# Designing an antibody Fv against a SiaC family protein

The target is a SiaC family regulatory phosphoprotein domain-containing protein from Burkholderiaceae.

Target sequence: MPTTLSFSDTALPALELAAQQATPSVKLDPTAGRVTLRGESYPENSPEFYRPIIDWVRHYLARQTSPLHIELELSYVNTGSIKCLMDLFDECEAAHQRGQAVSVAWRHHADNPRVREAAEEFRDELSLPFEISADAD

Starting Fv, each chain numbered sequentially: VH: QVQLQESGPGLVKPSETLSLTCSVSGASIKYFTWIWIRQPAGKGLEWIGRFNPSGPPSYNPSLRSRVTMSVDTSKNQFSLKLTSVTAADTAVYYCARRSYGSSYGEYRDYWGQGTLVTVSS VL: DIQMTQSPATLSASVGDRVSITCRASQSTLFSIAWYQQKPGKAPKLLIYKISNLASGVPSRFSGSGSGSEFTLTISSLQPDDFAIYYCQQHRGRLWTFGQGTKVEIK

Here is the predicted structure of the unmutated complex.
């Protein structure tokens, strides 16, 4: 994970990172207006891992009128990741309250009720569109 | 500045329907979670129900059979109806808006002033 | 139904005291806990949201902590303005439940 992303006045970078042992894969797509996180999230320093992602989203929402979609396939999140996801969703919710189109989708394995319960707690705190769906095998 | 104000009859006869309206200024009712809460004199807070535009209302299970919330977006108002009231329903009724978090904004709930509704013959 | 049990029901304290109020939830939650302050004749005021975050304009002497099913509101140095009734509140599952309240009164 790069520790810093460079932003220009005219362009927002695309980024694609593979999953590691303790961190999900990351895809930041400025053209599609899409953020994708897949895997397990238990980094030792969650703020350091999530800060570039949150900064990217903040810049997208400040500079674009196009929709933003957050797609999650997180199968495990530790306490630090939960706090960082709260910060991410707070940015999305604030934009939604300003009338911007922002949505979240969280996909999880059908046999993972603990992750579904966490996703439900996030959804219940937000007014933006937030879909939770179960995958079979 | 966001402001909420309850209105409705202060006296309701037993077995009739209690009806209250919350008028909202400074924010659109199309967003956020909107809430009714009541408080009998000298007692704790009791949640009645909540509504937001993403889904159907949720109600306190102990009141659910008697309560309906509704919204009028053209007047920027939301309302409460509680049927078949008794003296136990005498309370100060509050409308409120729950804030969802914002990393950069001010995070707070907004409450109306409260209105006393007395159920008495 | 979810239940929120506060203790103590009444707390007598002096200005400058450190006081703590505890709240136990019958259903655990990751972060759906808030604390409210209410003074006589006034609507409740949000103090703490998401277990430990201070609401806007709330003095830093207030703090929240806890996890799972047990949560604490702490006032590090009680001020005259802090004599009030305090409520914990859970909102998991879009169902709001208040504790029964704790009255903090002057000793």

All structures and outcomes here come from computed predictions, not from measurements of binding.

## Heavy CDR3 and neighboring loops

What does heavy Y100->P + light I51->A do? The modelled interface deteriorates sharply. Heavy Y100 rests against target E125, whereas proline lies against target E93 and A94 in a shifted pose. Light T29 and L30 lose their hydrogen bonds to target E121. Light position 51 makes no steady contact either way, so proline's rigid backbone is the likelier cause, though an indirect effect of alanine remains possible.

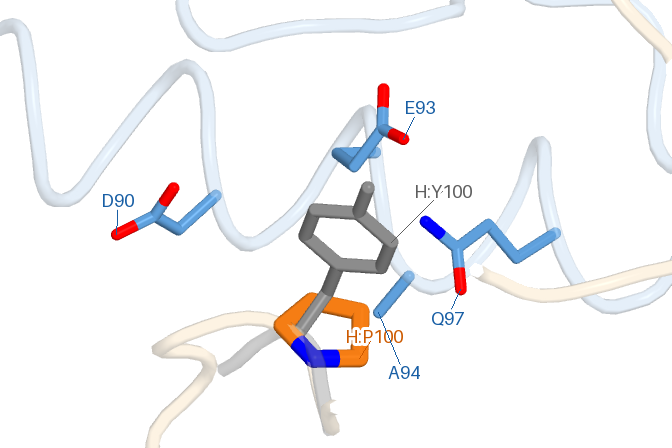
Heavy Y100->P near target D90, E93, A94 and Q97, with the old binder overlaid on the new pose (old side chain gray, new orange, target blue). The close-ups each come from a single predicted structure, whose polar contacts are dashed; a bond that most other predictions lack is treated as absent in the text.

How does heavy Y100->N + light F31->L fare? This mutant is predicted to weaken binding. Asparagine trades tyrosine's packing on target E125 for a hydrogen bond to its backbone and contact with target E93. Light F31 covers target I82, M86, E121, F122 and E125, while leucine misses I82. Losing either aromatic ring could explain the decline.

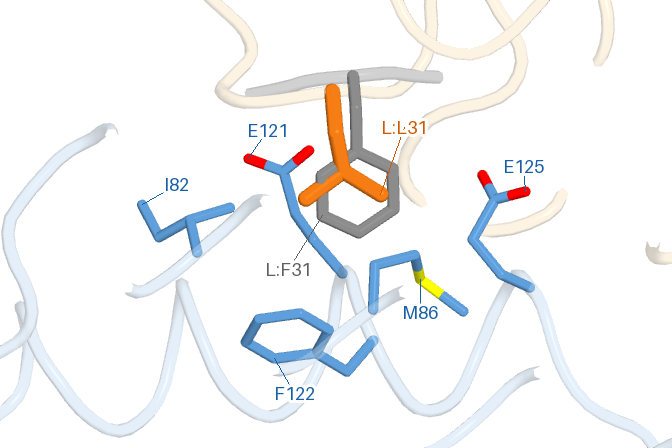
Light F31->L beside target I82, M86, E121, F122 and E125.

What follows from heavy F32->I + heavy Y104->H? Predicted affinity holds about level. Isoleucine sits against target Q97, as phenylalanine does. Histidine gives up tyrosine's hydrogen bond to target R58 and its packing on R58 and E91. Those contacts may be dispensable, or offset by new ones, including heavy Y31 with target H96.

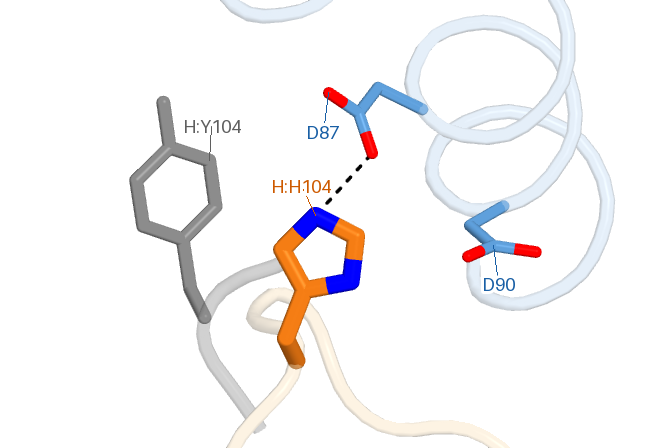
Heavy Y104->H near target D87 and D90, with the old binder overlaid on the new pose.

What happens with heavy S54->I + light R92->M? Predicted affinity decreases steeply. Heavy S54 only grazes target S127, while isoleucine reaches target L128 and P129. Methionine keeps arginine's packing on target E121 but cannot form its salt bridges to E117 and E121. A neutral, greasy side chain may suit this acidic patch poorly, although isoleucine could share the blame.

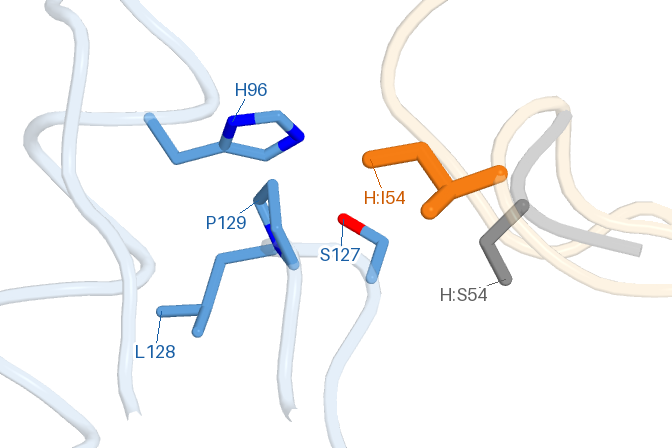
Heavy S54->I beside target H96, S127, L128 and P129.

## Light CDR1 and its partners

How does the interface respond to heavy G101->L + light F31->S? It deteriorates greatly in the model, and the antibody can no longer be placed with confidence. Serine is likely too small to replace phenylalanine over target I82, M86 and F122. Leucine also adds bulk where glycine just brushes target D90. Either is a plausible cause, but there are no reliable new contacts to check.

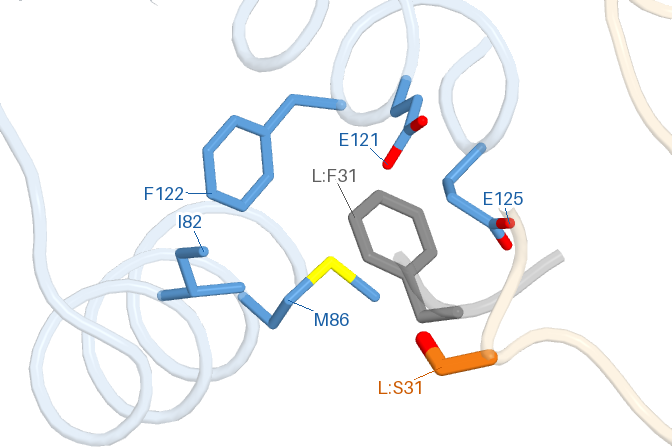
Light F31->S with target I82, M86, E121, F122 and E125.

What comes of light T29->S + light R92->K? The mutant is predicted to strengthen binding and becomes the working design. Serine drops threonine's hydrogen bond to target E121, and lysine keeps the positive charge but makes no steady contact, so arginine's salt bridges do not appear essential. These losses do not explain the gain. It may arise elsewhere: heavy Y31 now meets target H96 and S127, and heavy S54 rests on target P129.

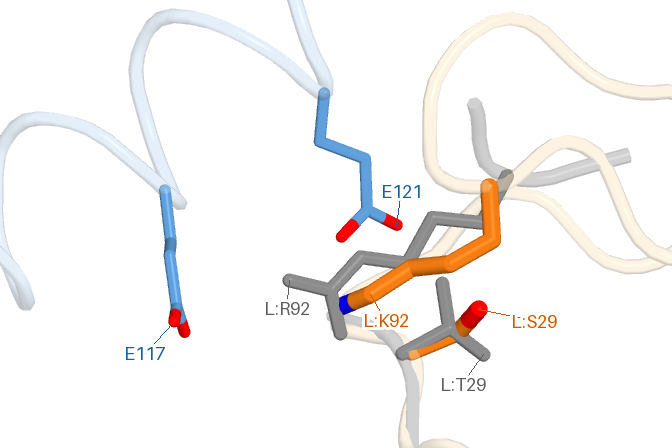
Light R92->K and T29->S near target E117 and E121.

## Heavy CDR1 and the interface edges

What is the effect of heavy Y31->T + heavy S102->D? The mutant is far inferior by the score. Heavy Y31 lies across target H96, Q97 and G99, with its backbone hydrogen-bonded to target S127. Threonine retains only H96. Aspartate, like the serine before it, finds no steady partner, but brings negative charge toward an acidic surface. Lost coverage and repulsion may both contribute.

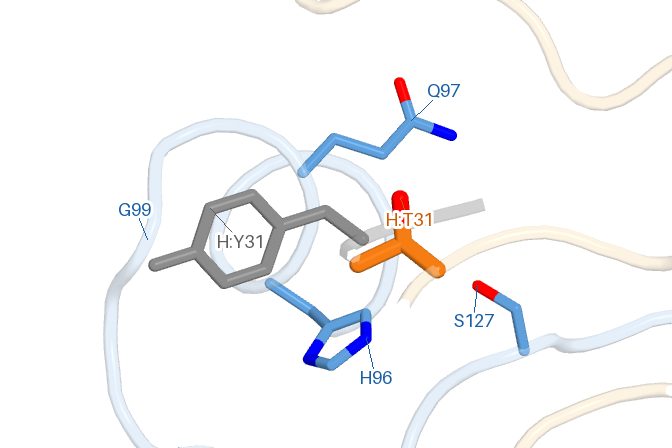
Heavy Y31->T beside target H96, Q97, G99 and S127.

Where does heavy Y104->W + light R94->K lead? It is predicted to impair binding. Heavy Y104 by now only skims target R98, and tryptophan finds no lasting contact. Light R94 sits near the like-charged target R123, while lysine settles against target D124. That looks harmless, so the cost may lie farther away, where heavy Y31 loses target H96 and S127, and heavy S54 loses P129.

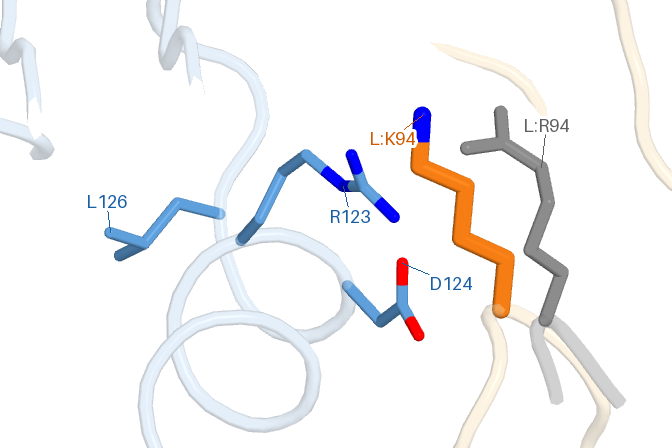
Light R94->K near target R123, D124 and L126, with the old binder overlaid on the new pose.

What about heavy Y31->L + heavy S54->N? The modelled interface is essentially as good as before. Leucine still covers target Q97 and G99, and its backbone bonds to H96, suggesting that a ring is optional here. Asparagine preserves serine's hydrogen bond to the target S127 backbone but leaves P129. Heavy T33 and N52 gain bonds to S127, perhaps compensating.

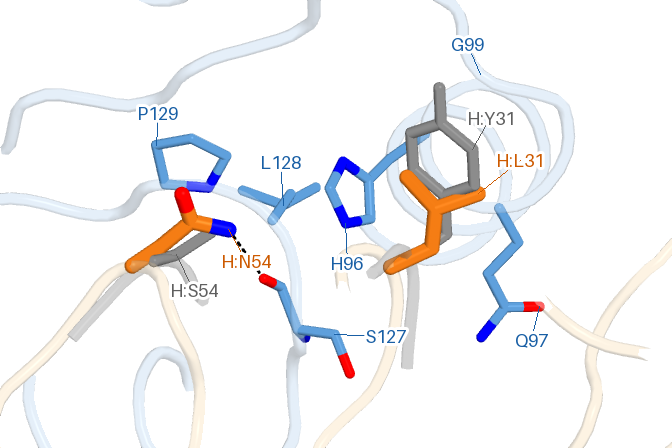
Heavy Y31->L and S54->N with target H96, Q97, G99, S127, L128 and P129.

How does heavy K30->Q + heavy Y31->S compare? Predicted affinity decreases. Lysine's marginal contact with target H96 disappears, and serine only brushes H96, Q97 and S127. Heavy S54 also lets go of target S127 and P129. Like threonine, serine seems too short for heavy position 31, though neither is tested alone.

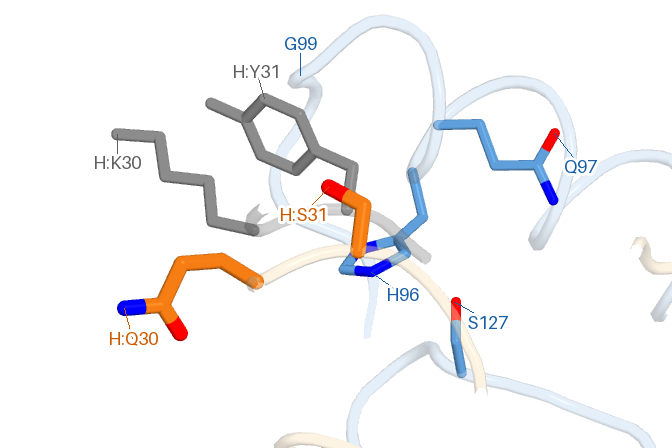
Heavy Y31->S and K30->Q near target H96, Q97, G99 and S127.

## Around the target's acidic residues

What does light K50->R + light H91->N bring? The modelled interface improves, and both substitutions join the working design. Lysine forms a salt bridge with target D90. Arginine, with its broader charged group, bridges both D90 and E125 and lies against target M86. Asparagine keeps histidine's hydrogen bonds to target E125 and the D124 backbone, but no longer packs on D124. Arginine's reach is an appealing explanation, although the two effects are not separated.

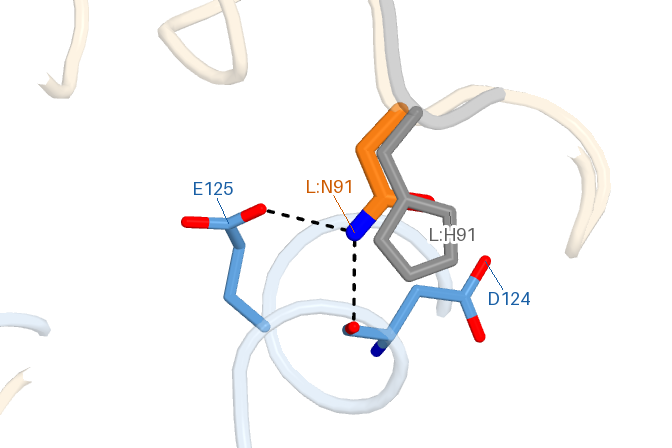
Light H91->N beside target D124 and E125.

What results from heavy S103->Y + light R50->N? This mutant is inferior by the score. Tyrosine leans on target R98, which serine hardly reaches. The short, neutral asparagine loses the salt bridges to target D90 and E125 and most of the contact with M86. This supports the inference that light position 50 needs a long, positive side chain.

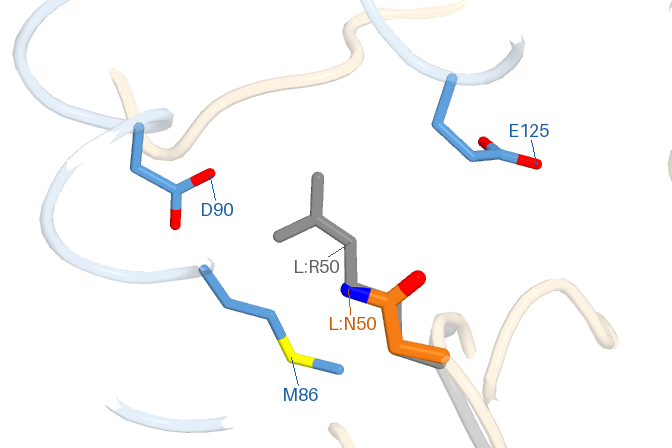
Light R50->N beside target M86, D90 and E125.

## Heavy CDR1, heavy CDR3 and light CDR1

How does heavy Y31->N + heavy S102->I perform? Predicted binding is little changed, so the working design stays. Asparagine loses target G99 but still lies against H96 and Q97, with backbone hydrogen bonds to H96 and S127. Heavy position 102 remains peripheral, swapping a faint touch on target D90 for one on Q97.

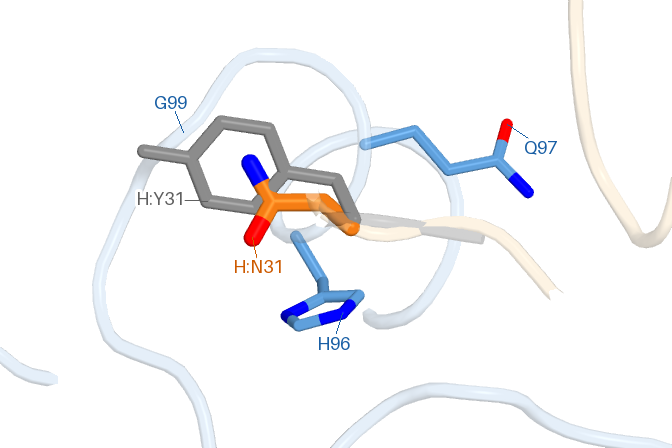
Heavy Y31->N beside target H96, Q97 and G99.

What happens with heavy S103->T + heavy Y107->W? The mutant is about equal by the score. Threonine, like serine, only grazes target R98. Tryptophan reaches target D90, where tyrosine has no steady contact, but the added packing brings no evident net benefit.

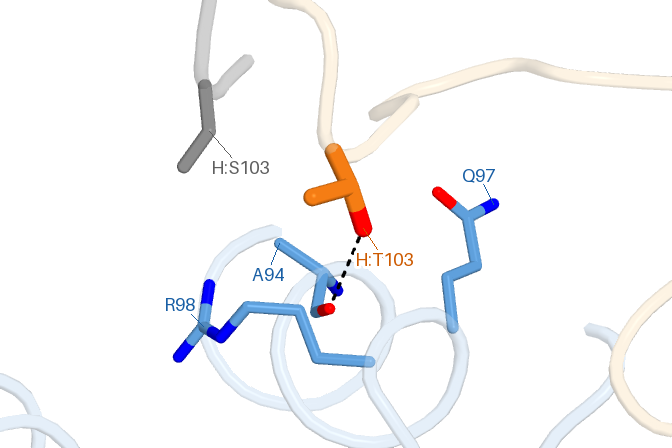
Heavy S103->T near target A94, Q97 and R98, with the old binder overlaid on the new pose.

What does heavy Y31->F + light F31->W do? Predicted affinity stays roughly the same, and neither substitution is kept. Phenylalanine reproduces tyrosine's packing on target H96, Q97 and G99, so the hydroxyl appears unnecessary. Tryptophan still covers target I82, M86, E121 and F122, adds A118 and hydrogen-bonds to E125. Meanwhile light L30 loses I82 and light N91 loses its bond to E125, possibly cancelling the gains.

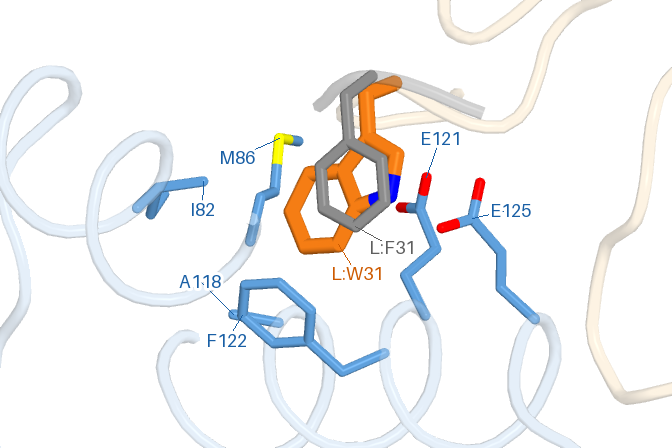
Light F31->W beside target I82, M86, A118, E121, F122 and E125.

## What this target wants from a binder

The best design carries light T29->S + R92->K + K50->R + H91->N. It is far superior to the start by the score, and its interface is predicted with confidence.

Final sequence: VH: QVQLQESGPGLVKPSETLSLTCSVSGASIKYFTWIWIRQPAGKGLEWIGRFNPSGPPSYNPSLRSRVTMSVDTSKNQFSLKLTSVTAADTAVYYCARRSYGSSYGEYRDYWGQGTLVTVSS VL: DIQMTQSPATLSASVGDRVSITCRASQSSLFSIAWYQQKPGKAPKLLIYRISNLASGVPSRFSGSGSGSEFTLTISSLQPDDFAIYYCQQNKGRLWTFGQGTKVEIK

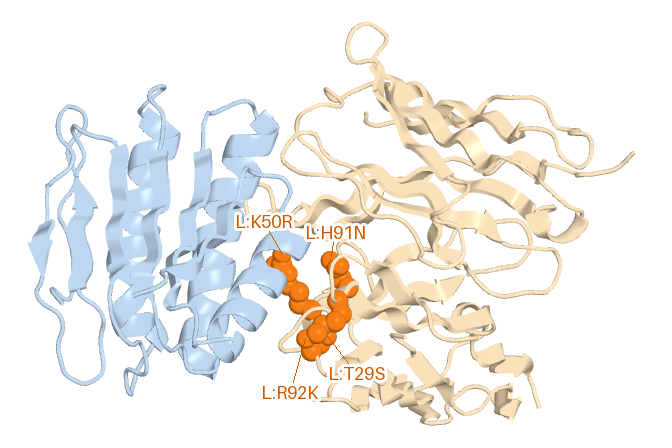
The final complex, with the target pale blue, the binder pale orange and the substituted side chains as orange spheres.

The predictions favor a large aromatic residue, F or W, at light position 31, covering target I82, M86 and F122, with light L30 alongside. They favor positive charge at light position 50, where arginine spans target D90 and E125. Light S32 and N91 supply hydrogen bonds to the target's acidic stretch at E121, D124 and E125.

On the heavy chain, position 31 appears to need enough side chain to lie against target Q97, and Y, F, L and N all serve. Polar residues at heavy positions 33 and 54 bond to target S127, while heavy Y100 is best retained against target E125.

The predictions discourage shrinking light F31 or heavy Y100, placing S or T at heavy position 31, and removing the charge at light positions 50 or 92. Heavy G101->L, S102->D and S54->I also warrant caution. Because every mutant pairs substitutions, these preferences for individual positions remain inferences.